Designing a nanobody against a lambda repressor-like protein

A helical surface that mixes small nonpolar side chains with long polar ones poses a chemical problem: a binder must cover the former without stripping water from the latter and leaving them unpartnered. Such a surface, bordered by loops, formed the site on the target, a lambda repressor-like protein (possibly a single domain of it) from unclassified Guernseyvirinae. Structures and binding effects were both predicted by evaluating computer-built interfaces, and neither was measured.

Target sequence: MAVNKPKISPLAQRIEAQLVVKGITQADLVRSSGVSQGMLNHLRGGRVGLVDCIKIFNLADALDCDARWLATGEHKK

Starting nanobody (VHH): QVQLVESGGGLVQAGGSLRLSCAASGSTISDYLMGWYRQAPGKQRELVAAIDTREKIGYADSVKGRFTLSRDNAKNTVYLQMNSLKPEDTAVYYCNVNSGYNYWGQGTQVTVSS

Predicted complex (target, then binder):
Amino acid sequence: MAVNKPKISPLAQRIEAQLVVKGITQADLVRSSGVSQGMLNHLRGGRVGLVDCIKIFNLADALDCDARWLATGEHKK
Amino acid sequence: QVQLVESGGGLVQAGGSLRLSCAASGSTISDYLMGWYRQAPGKQRELVAAIDTREKIGYADSVKGRFTLSRDNAKNTVYLQMNSLKPEDTAVYYCNVNSGYNYWGQGTQVTVSS
């Protein structure tokens, strides 16, 4: 049974991967970033309309990664 | 566009080993987050192991100590060495490149018999 359309956004995948790489839980991320679980669930649902840029920086800090990369999947050249 | 081709799957007895390969073309894989995911029948696709752009590697708890992710930049290829395989590891294994978009391979079947 093949589902040919991914349901998880690329941003959500980067967040999940960094949780695994860093060895922390989503609950740990909520505590350290101050970004609510509701916001994280919203991002995972693929609704990435208006995202507070401060939240992106706070998530990147907590995940120990570059904010531009977290937001876009790309680093500045 | 990034093209990903997984290989190395097969049938193996519990306790055995397999090495999966993911050969990439169309982009340099060391620039991107890459991961191995797996999907067992009736279950959601789950992350198994990931390597980030700083070459830091993480593993799902269910595979720590048994699976090893490695990368050969010269061959533009990522490997997953799977040791001490269990029937619970039975799944289709997918390679992923996250570059702002998701690129997936077609998957390779791993079947672990008891």

Numbering is sequential along each chain and follows no antibody scheme. In the starting model, binder L33 in CDR1 rested against target R14, A17 and W69, and framework L47 against E16, A17 and V20. From CDR2, T53 hydrogen-bonded to target H75 and K56 lay against V21. From CDR3, N98 hydrogen-bonded to target R14 and the P10 backbone, and N102 to Q13. Each candidate was made from, and compared with, the best design at that point, called the template. All changes were in the binder.

1. T28N, in CDR1, left predicted binding essentially unchanged. Neither threonine nor asparagine made lasting contact with the target, so the exchange of small polar residues probably mattered little. The starting design remained the template.

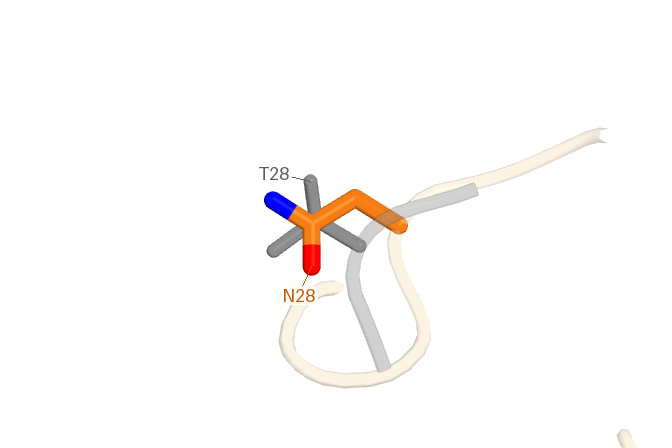
Binder change T28N, with no target residue near enough to draw; close-ups show old side chains in gray, new ones in orange and target residues in blue. These views use one predicted model apiece and draw its polar contacts as dashes; a bond that most other predictions lack is treated as absent in the text.

2. With N98A in CDR3, predicted binding was about the same. Alanine still touched target R14 but gave up asparagine's hydrogen bonds to R14 and the P10 backbone. The binder shifted: L33 left R14 and reached target Q18, and T53 lost H75, while D52 met V21 and the S99 backbone bonded to R14. These gains may have offset the losses. The change was not kept.

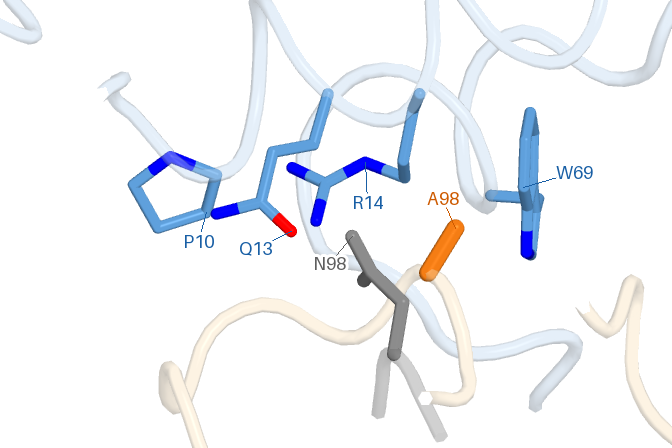
N98A beside target P10, Q13, R14 and W69.

3. The CDR2 changes I57T, G58N and Y59F together reduced predicted binding sharply. The original residues had only grazed target V20 and V21, and the candidate could not be placed reliably on the target. A side chain replacing glycine may have crowded the valines, but the three effects could not be separated.

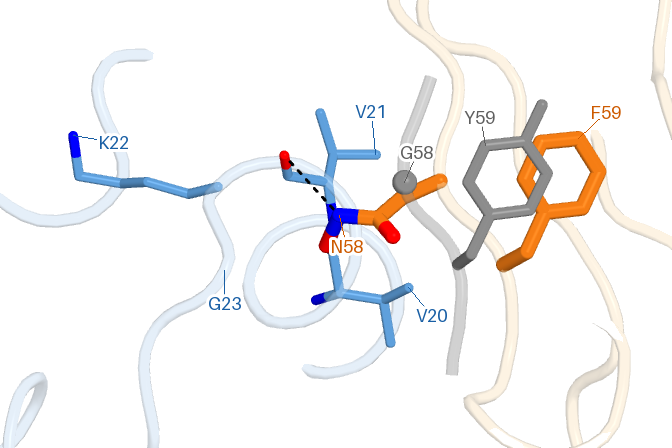
G58N and Y59F with target V20, V21, K22 and G23.

4. Predicted binding was reduced by D52W in CDR2. Aspartate had lain at the margin of target Q18 and V21, whereas tryptophan gave no dependable model of the complex. The large indole ring may not have fitted beside the helix.

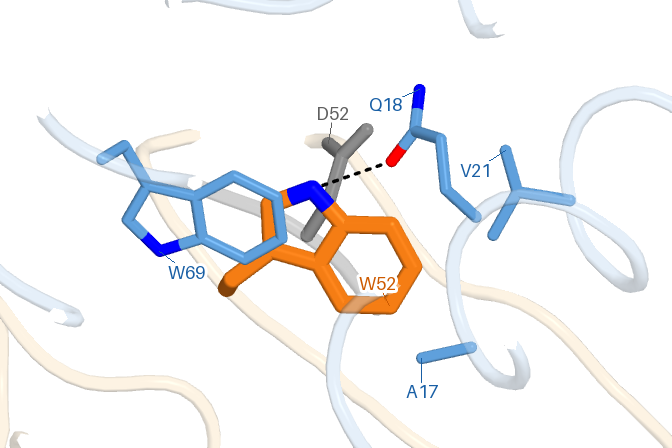
D52W near target A17, Q18, V21 and W69.

5. G100R, in CDR3, improved predicted binding. Glycine had only brushed target P10, R14, T72 and G73. With arginine, the backbone at this position hydrogen-bonded to that of target T72, and the neighboring S99 backbone bonded to R14. Since these gains involved the binder's main chain, replacing flexible glycine may have helped settle the loop, although they did not reveal what the side chain itself contributed. This candidate became the template.

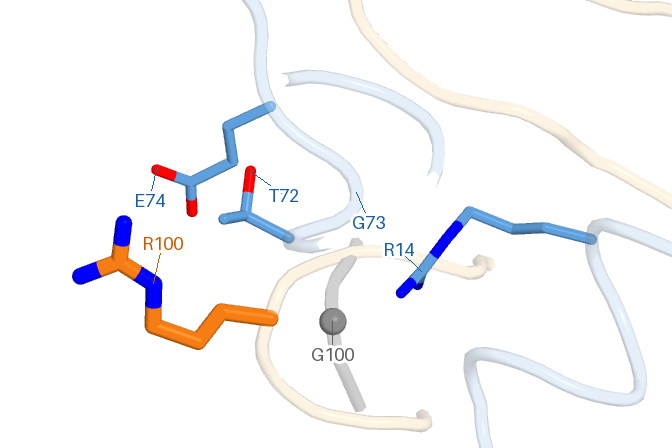
G100R alongside target R14, T72, G73 and E74.

6. Combining L33Y in CDR1, G58T in CDR2 and N96L in CDR3 greatly reduced predicted binding. No trustworthy binding arrangement emerged. In the template, L33 had covered target R14, A17 and W69, G58 had skirted the valines, and N96 had hydrogen-bonded to Q13. Extra bulk at 33 or 58 was a plausible cause, though no change was isolated.

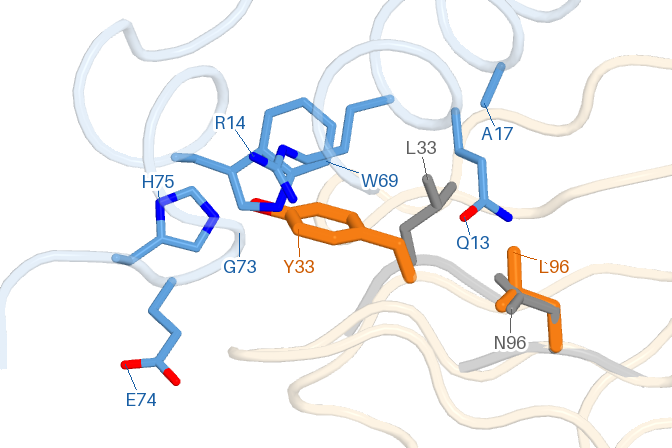
L33Y and N96L, laid onto the earlier design's pose, with target Q13, R14, A17, W69 and H75.

7. For K56P in CDR2 with R100E in CDR3, predicted binding was reduced. Proline lost lysine's contact with target V21, and E100 lost the backbone bond to T72, only skimming P10. The binder moved, so that its D52 and R54 met target H75 in place of T53. Glutamate may have been repelled by nearby target E74, but proline could also have distorted CDR2.

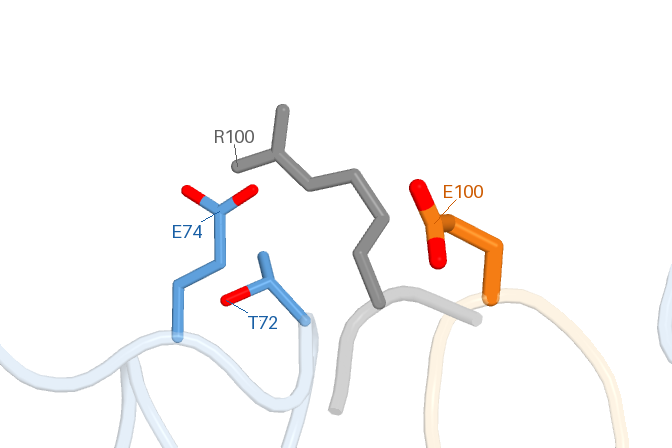
R100E with target T72 and E74.

8. Y59M made no appreciable difference to predicted binding. Tyrosine and methionine both made only glancing contact with target V20, suggesting that the aromatic ring at this CDR2 position was dispensable. The template stayed as it was.

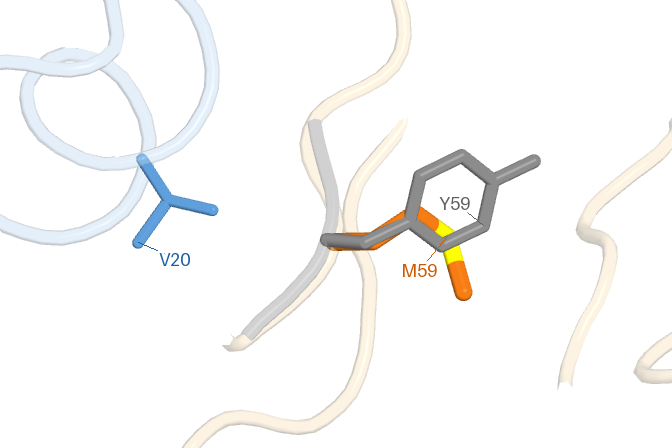
Y59M next to target V20.

9. Predicted binding was much reduced when Y32E in CDR1 was paired with A50H in CDR2. Y32 had bordered target G73 and E74, and A50 had sat just off A17 and V21. The candidate's placement was too uncertain to interpret. Charge repulsion from E74 and crowding of histidine against the helix were both possible explanations.

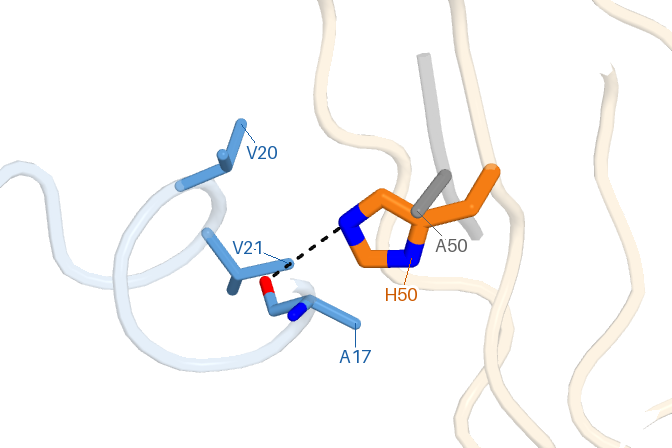
A50H facing target A17, V20 and V21.

10. I29F in CDR1 and N102S in CDR3 jointly improved predicted binding. Position 29 made no persistent target contact before or after. Serine preserved the hydrogen bond to target Q13, although contact with P10 lapsed, and binder N98 gained its own bond to Q13. The shorter side chain may have let the polar groups around Q13 fit better, but an indirect effect of F29 could not be excluded. Both changes entered the template.

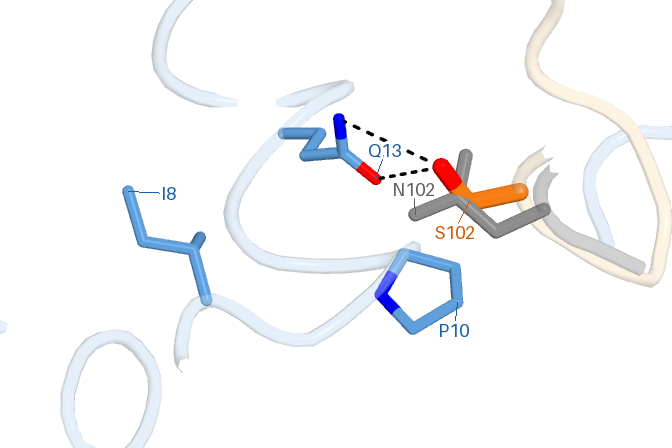
N102S with target I8, P10 and Q13.

11. R54Y in CDR2, together with S99N and S102V in CDR3, reduced predicted binding. Position 54 traded a salt bridge and hydrogen bond with target D64 for contact with C65 and a bond to the D66 backbone. N99 kept its main-chain bond to R14. Valine lay against target P10 and Q13 but lacked serine's hydroxyl for bonding to Q13, a possible cost. New contacts from binder D52 to V21 and K56 to K22 did not compensate.

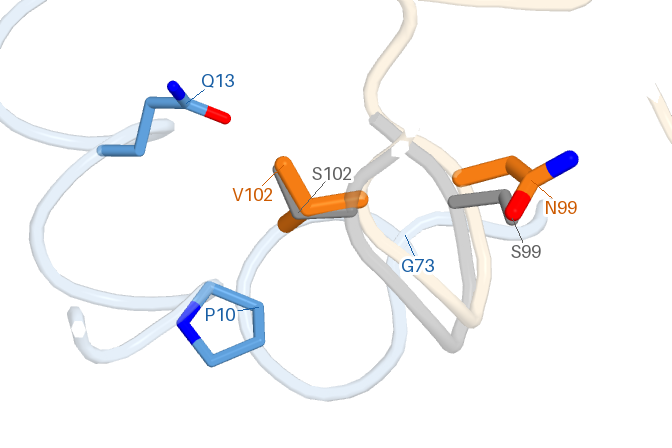
S99N and S102V near target P10, Q13 and G73.

12. R100S alone reduced predicted binding. In this template the CDR3 arginine lay against target E74, whereas serine only brushed that residue, P10, T72 and G73. Simply replacing glycine therefore seemed insufficient; arginine's reach, and perhaps its positive charge, appeared to suit this acidic loop.

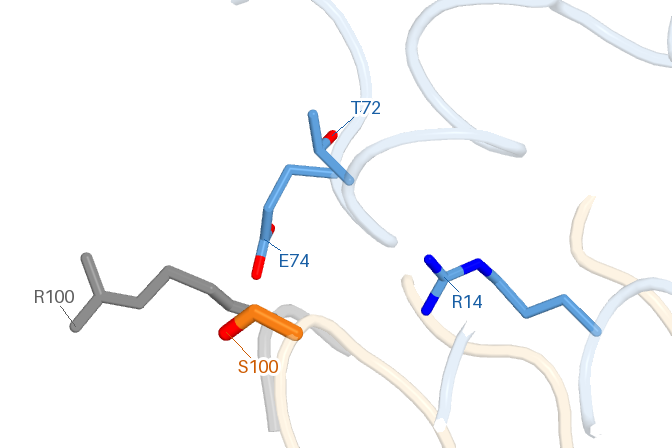
R100S beside target R14, T72 and E74.

13. Predicted binding improved with N96F in CDR3. Asparagine's hydrogen bond to target Q13 gave way to contact between that glutamine and the phenyl ring. Framework Y37 and W104 also closed in on Q13, and Y37 hydrogen-bonded to target E16. An aromatic cluster could plausibly shelter the glutamine while other binder residues satisfied its amide. F96 was carried forward.

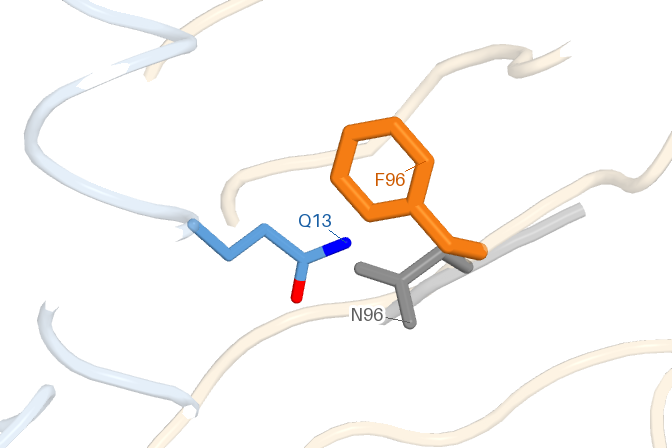
N96F against target Q13.

14. The CDR2 combination of R54D, I57R and Y59M improved predicted binding. Position 54 lost its hydrogen bond to the backbone of target D64 and had no lasting partner, while positions 57 and 59 stayed at the fringes of V21 and V20. Binder T53 also lost contact with W69. The contacts did not explain the gain, and Y59M alone had been neutral in an earlier template. All three changes were retained.

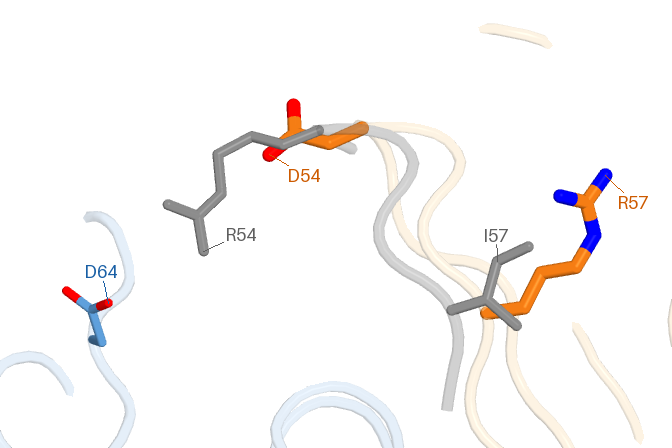
R54D and I57R, with target D64.

15. R57T in CDR2 with F96Q in CDR3 reduced predicted binding substantially. Position 57 remained marginal to target V21. Q96 hydrogen-bonded to Q13, but the binder shifted and Y37 lost its contacts with target I8, Q13 and E16. This reinforced the inference that a ring served better than an amide at 96, although R57T may have shared responsibility.

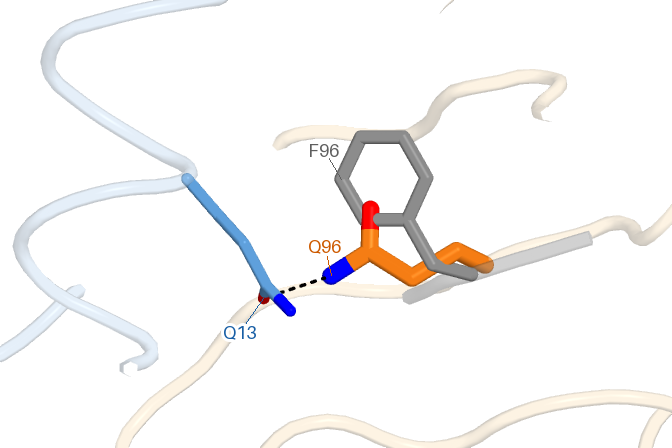
F96Q beside target Q13.

16. A large reduction in predicted binding followed G58K in CDR2. Lysine pressed against target V20 and V21, which glycine had scarcely reached, but binder L47 lost V20, A50 lost A17, and the R45 backbone lost its bond to target R44. New hydrogen bonds from D52 to H75 and from the R100 backbone to T72 did not offset this. The side chain may have wedged the surfaces apart, consistent with the earlier candidates carrying asparagine or threonine here.

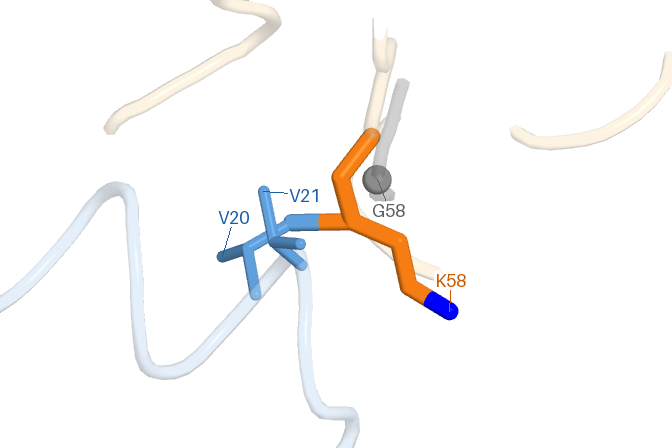
G58K against target V20 and V21.

17. A50L, also in CDR2, strongly reduced predicted binding. Leucine touched target A17 just as alanine had. Elsewhere, binder R45 exchanged its backbone bond to R44 for a salt bridge with E16 and K56 met V21, but R100 lost contact with E74 and S102 with P10. As with histidine earlier, a larger residue opposite A17 may have prevented close seating.

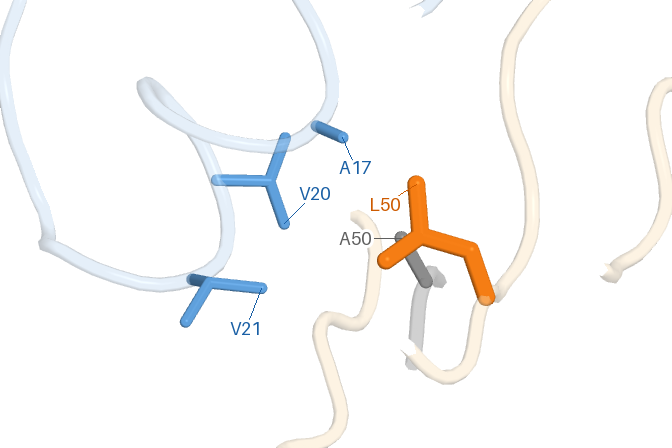
A50L facing target A17, V20 and V21.

18. With M59I in CDR2 and R100Y and S102Y in CDR3, predicted binding was markedly reduced. Position 59 still only grazed target V20. Y100 rested on T72 and bonded to it through the backbone, but the salt bridge with E74 was gone. Y102 spread over target I8, S9 and P10 and bonded to the I8 backbone instead of Q13. Binder Y37 lost I8, and R45 lost R44. The added aromatic surface apparently could not replace the original pairings.

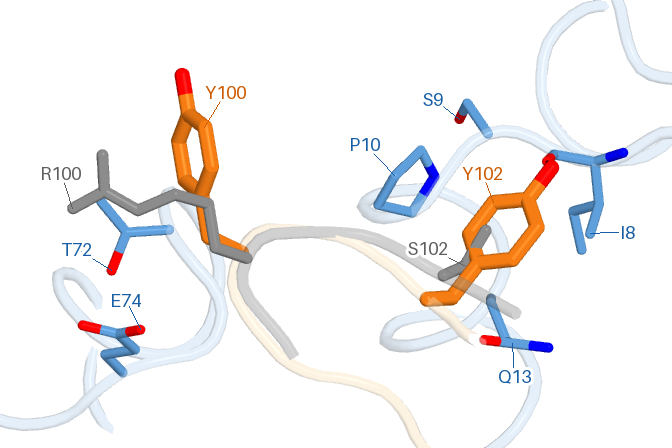
S102Y and R100Y with target I8, S9, P10, Q13, T72 and E74.

19. The CDR3 pair N98D and R100Q also greatly reduced predicted binding. Aspartate formed a salt bridge with target R14 but, lacking asparagine's donor group, lost the bonds to the P10 backbone and Q13. Glutamine still touched E74 but could not pair with its charge, and binder Y37 lost contact with Q13. Because alanine had been tolerated at 98 in the starting design, the cost may have come from introducing charge there, removing it at 100, or both.

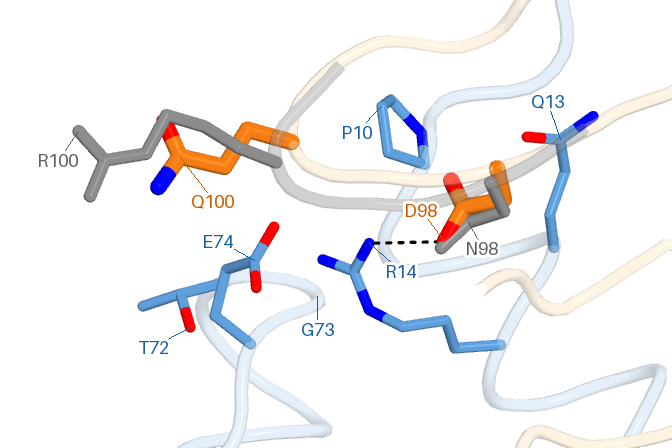
N98D and R100Q near target P10, Q13, R14, T72 and E74.

The best design overall was candidate 14, carrying I29F, R54D, I57R, Y59M, N96F, G100R and N102S. Its predicted binding was greatly improved over the start, and its interface was modelled with confidence.

Final sequence: QVQLVESGGGLVQAGGSLRLSCAASGSTFSDYLMGWYRQAPGKQRELVAAIDTDEKRGMADSVKGRFTLSRDNAKNTVYLQMNSLKPEDTAVYYCFVNSRYSYWGQGTQVTVSS

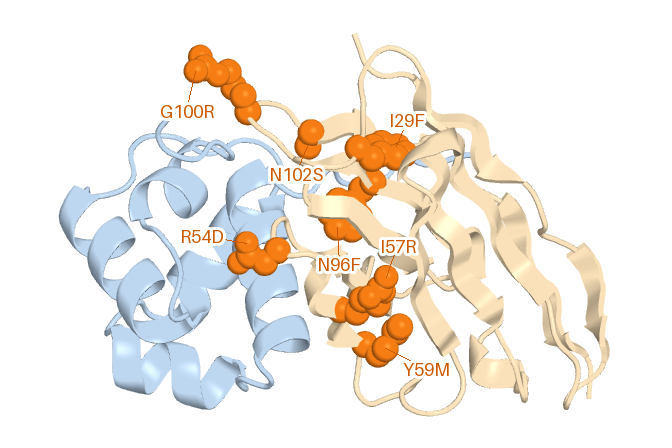
The final complex, with the target in pale blue, the binder in pale orange and side chains that differ from the start as orange spheres.

The predictions favored a binder that surrounded target Q13 with both aromatic and polar residues. F96, supported by framework Y37 and W104, supplied the rings, while N98 and S102 supplied hydrogen bonds, although N98 had been replaceable by alanine early on. At the target loop, the preference was for long, positively charged R100 opposite E74. Along the helix, L33 covered target R14, A17 and W69, and L47 met E16 and V20. Bonds from Y37 to E16, T53 to H75, and the S99 and R45 backbones to R14 and R44 rounded out the modelled interface.

Opposite target A17, V20 and V21, the predictions favored very small residues, alanine at 50 and glycine at 58. They argued against bulk at those positions or at 52, and against giving up arginine at 100. Less certainly, since these changes came in combinations, they disfavored an amide in place of F96, an acid at 98, and valine or tyrosine at 102. Positions 28 and 59 tolerated the single changes tried. On this target, a new contact or salt bridge was a poor guide to predicted binding when it came at the expense of the surrounding fit.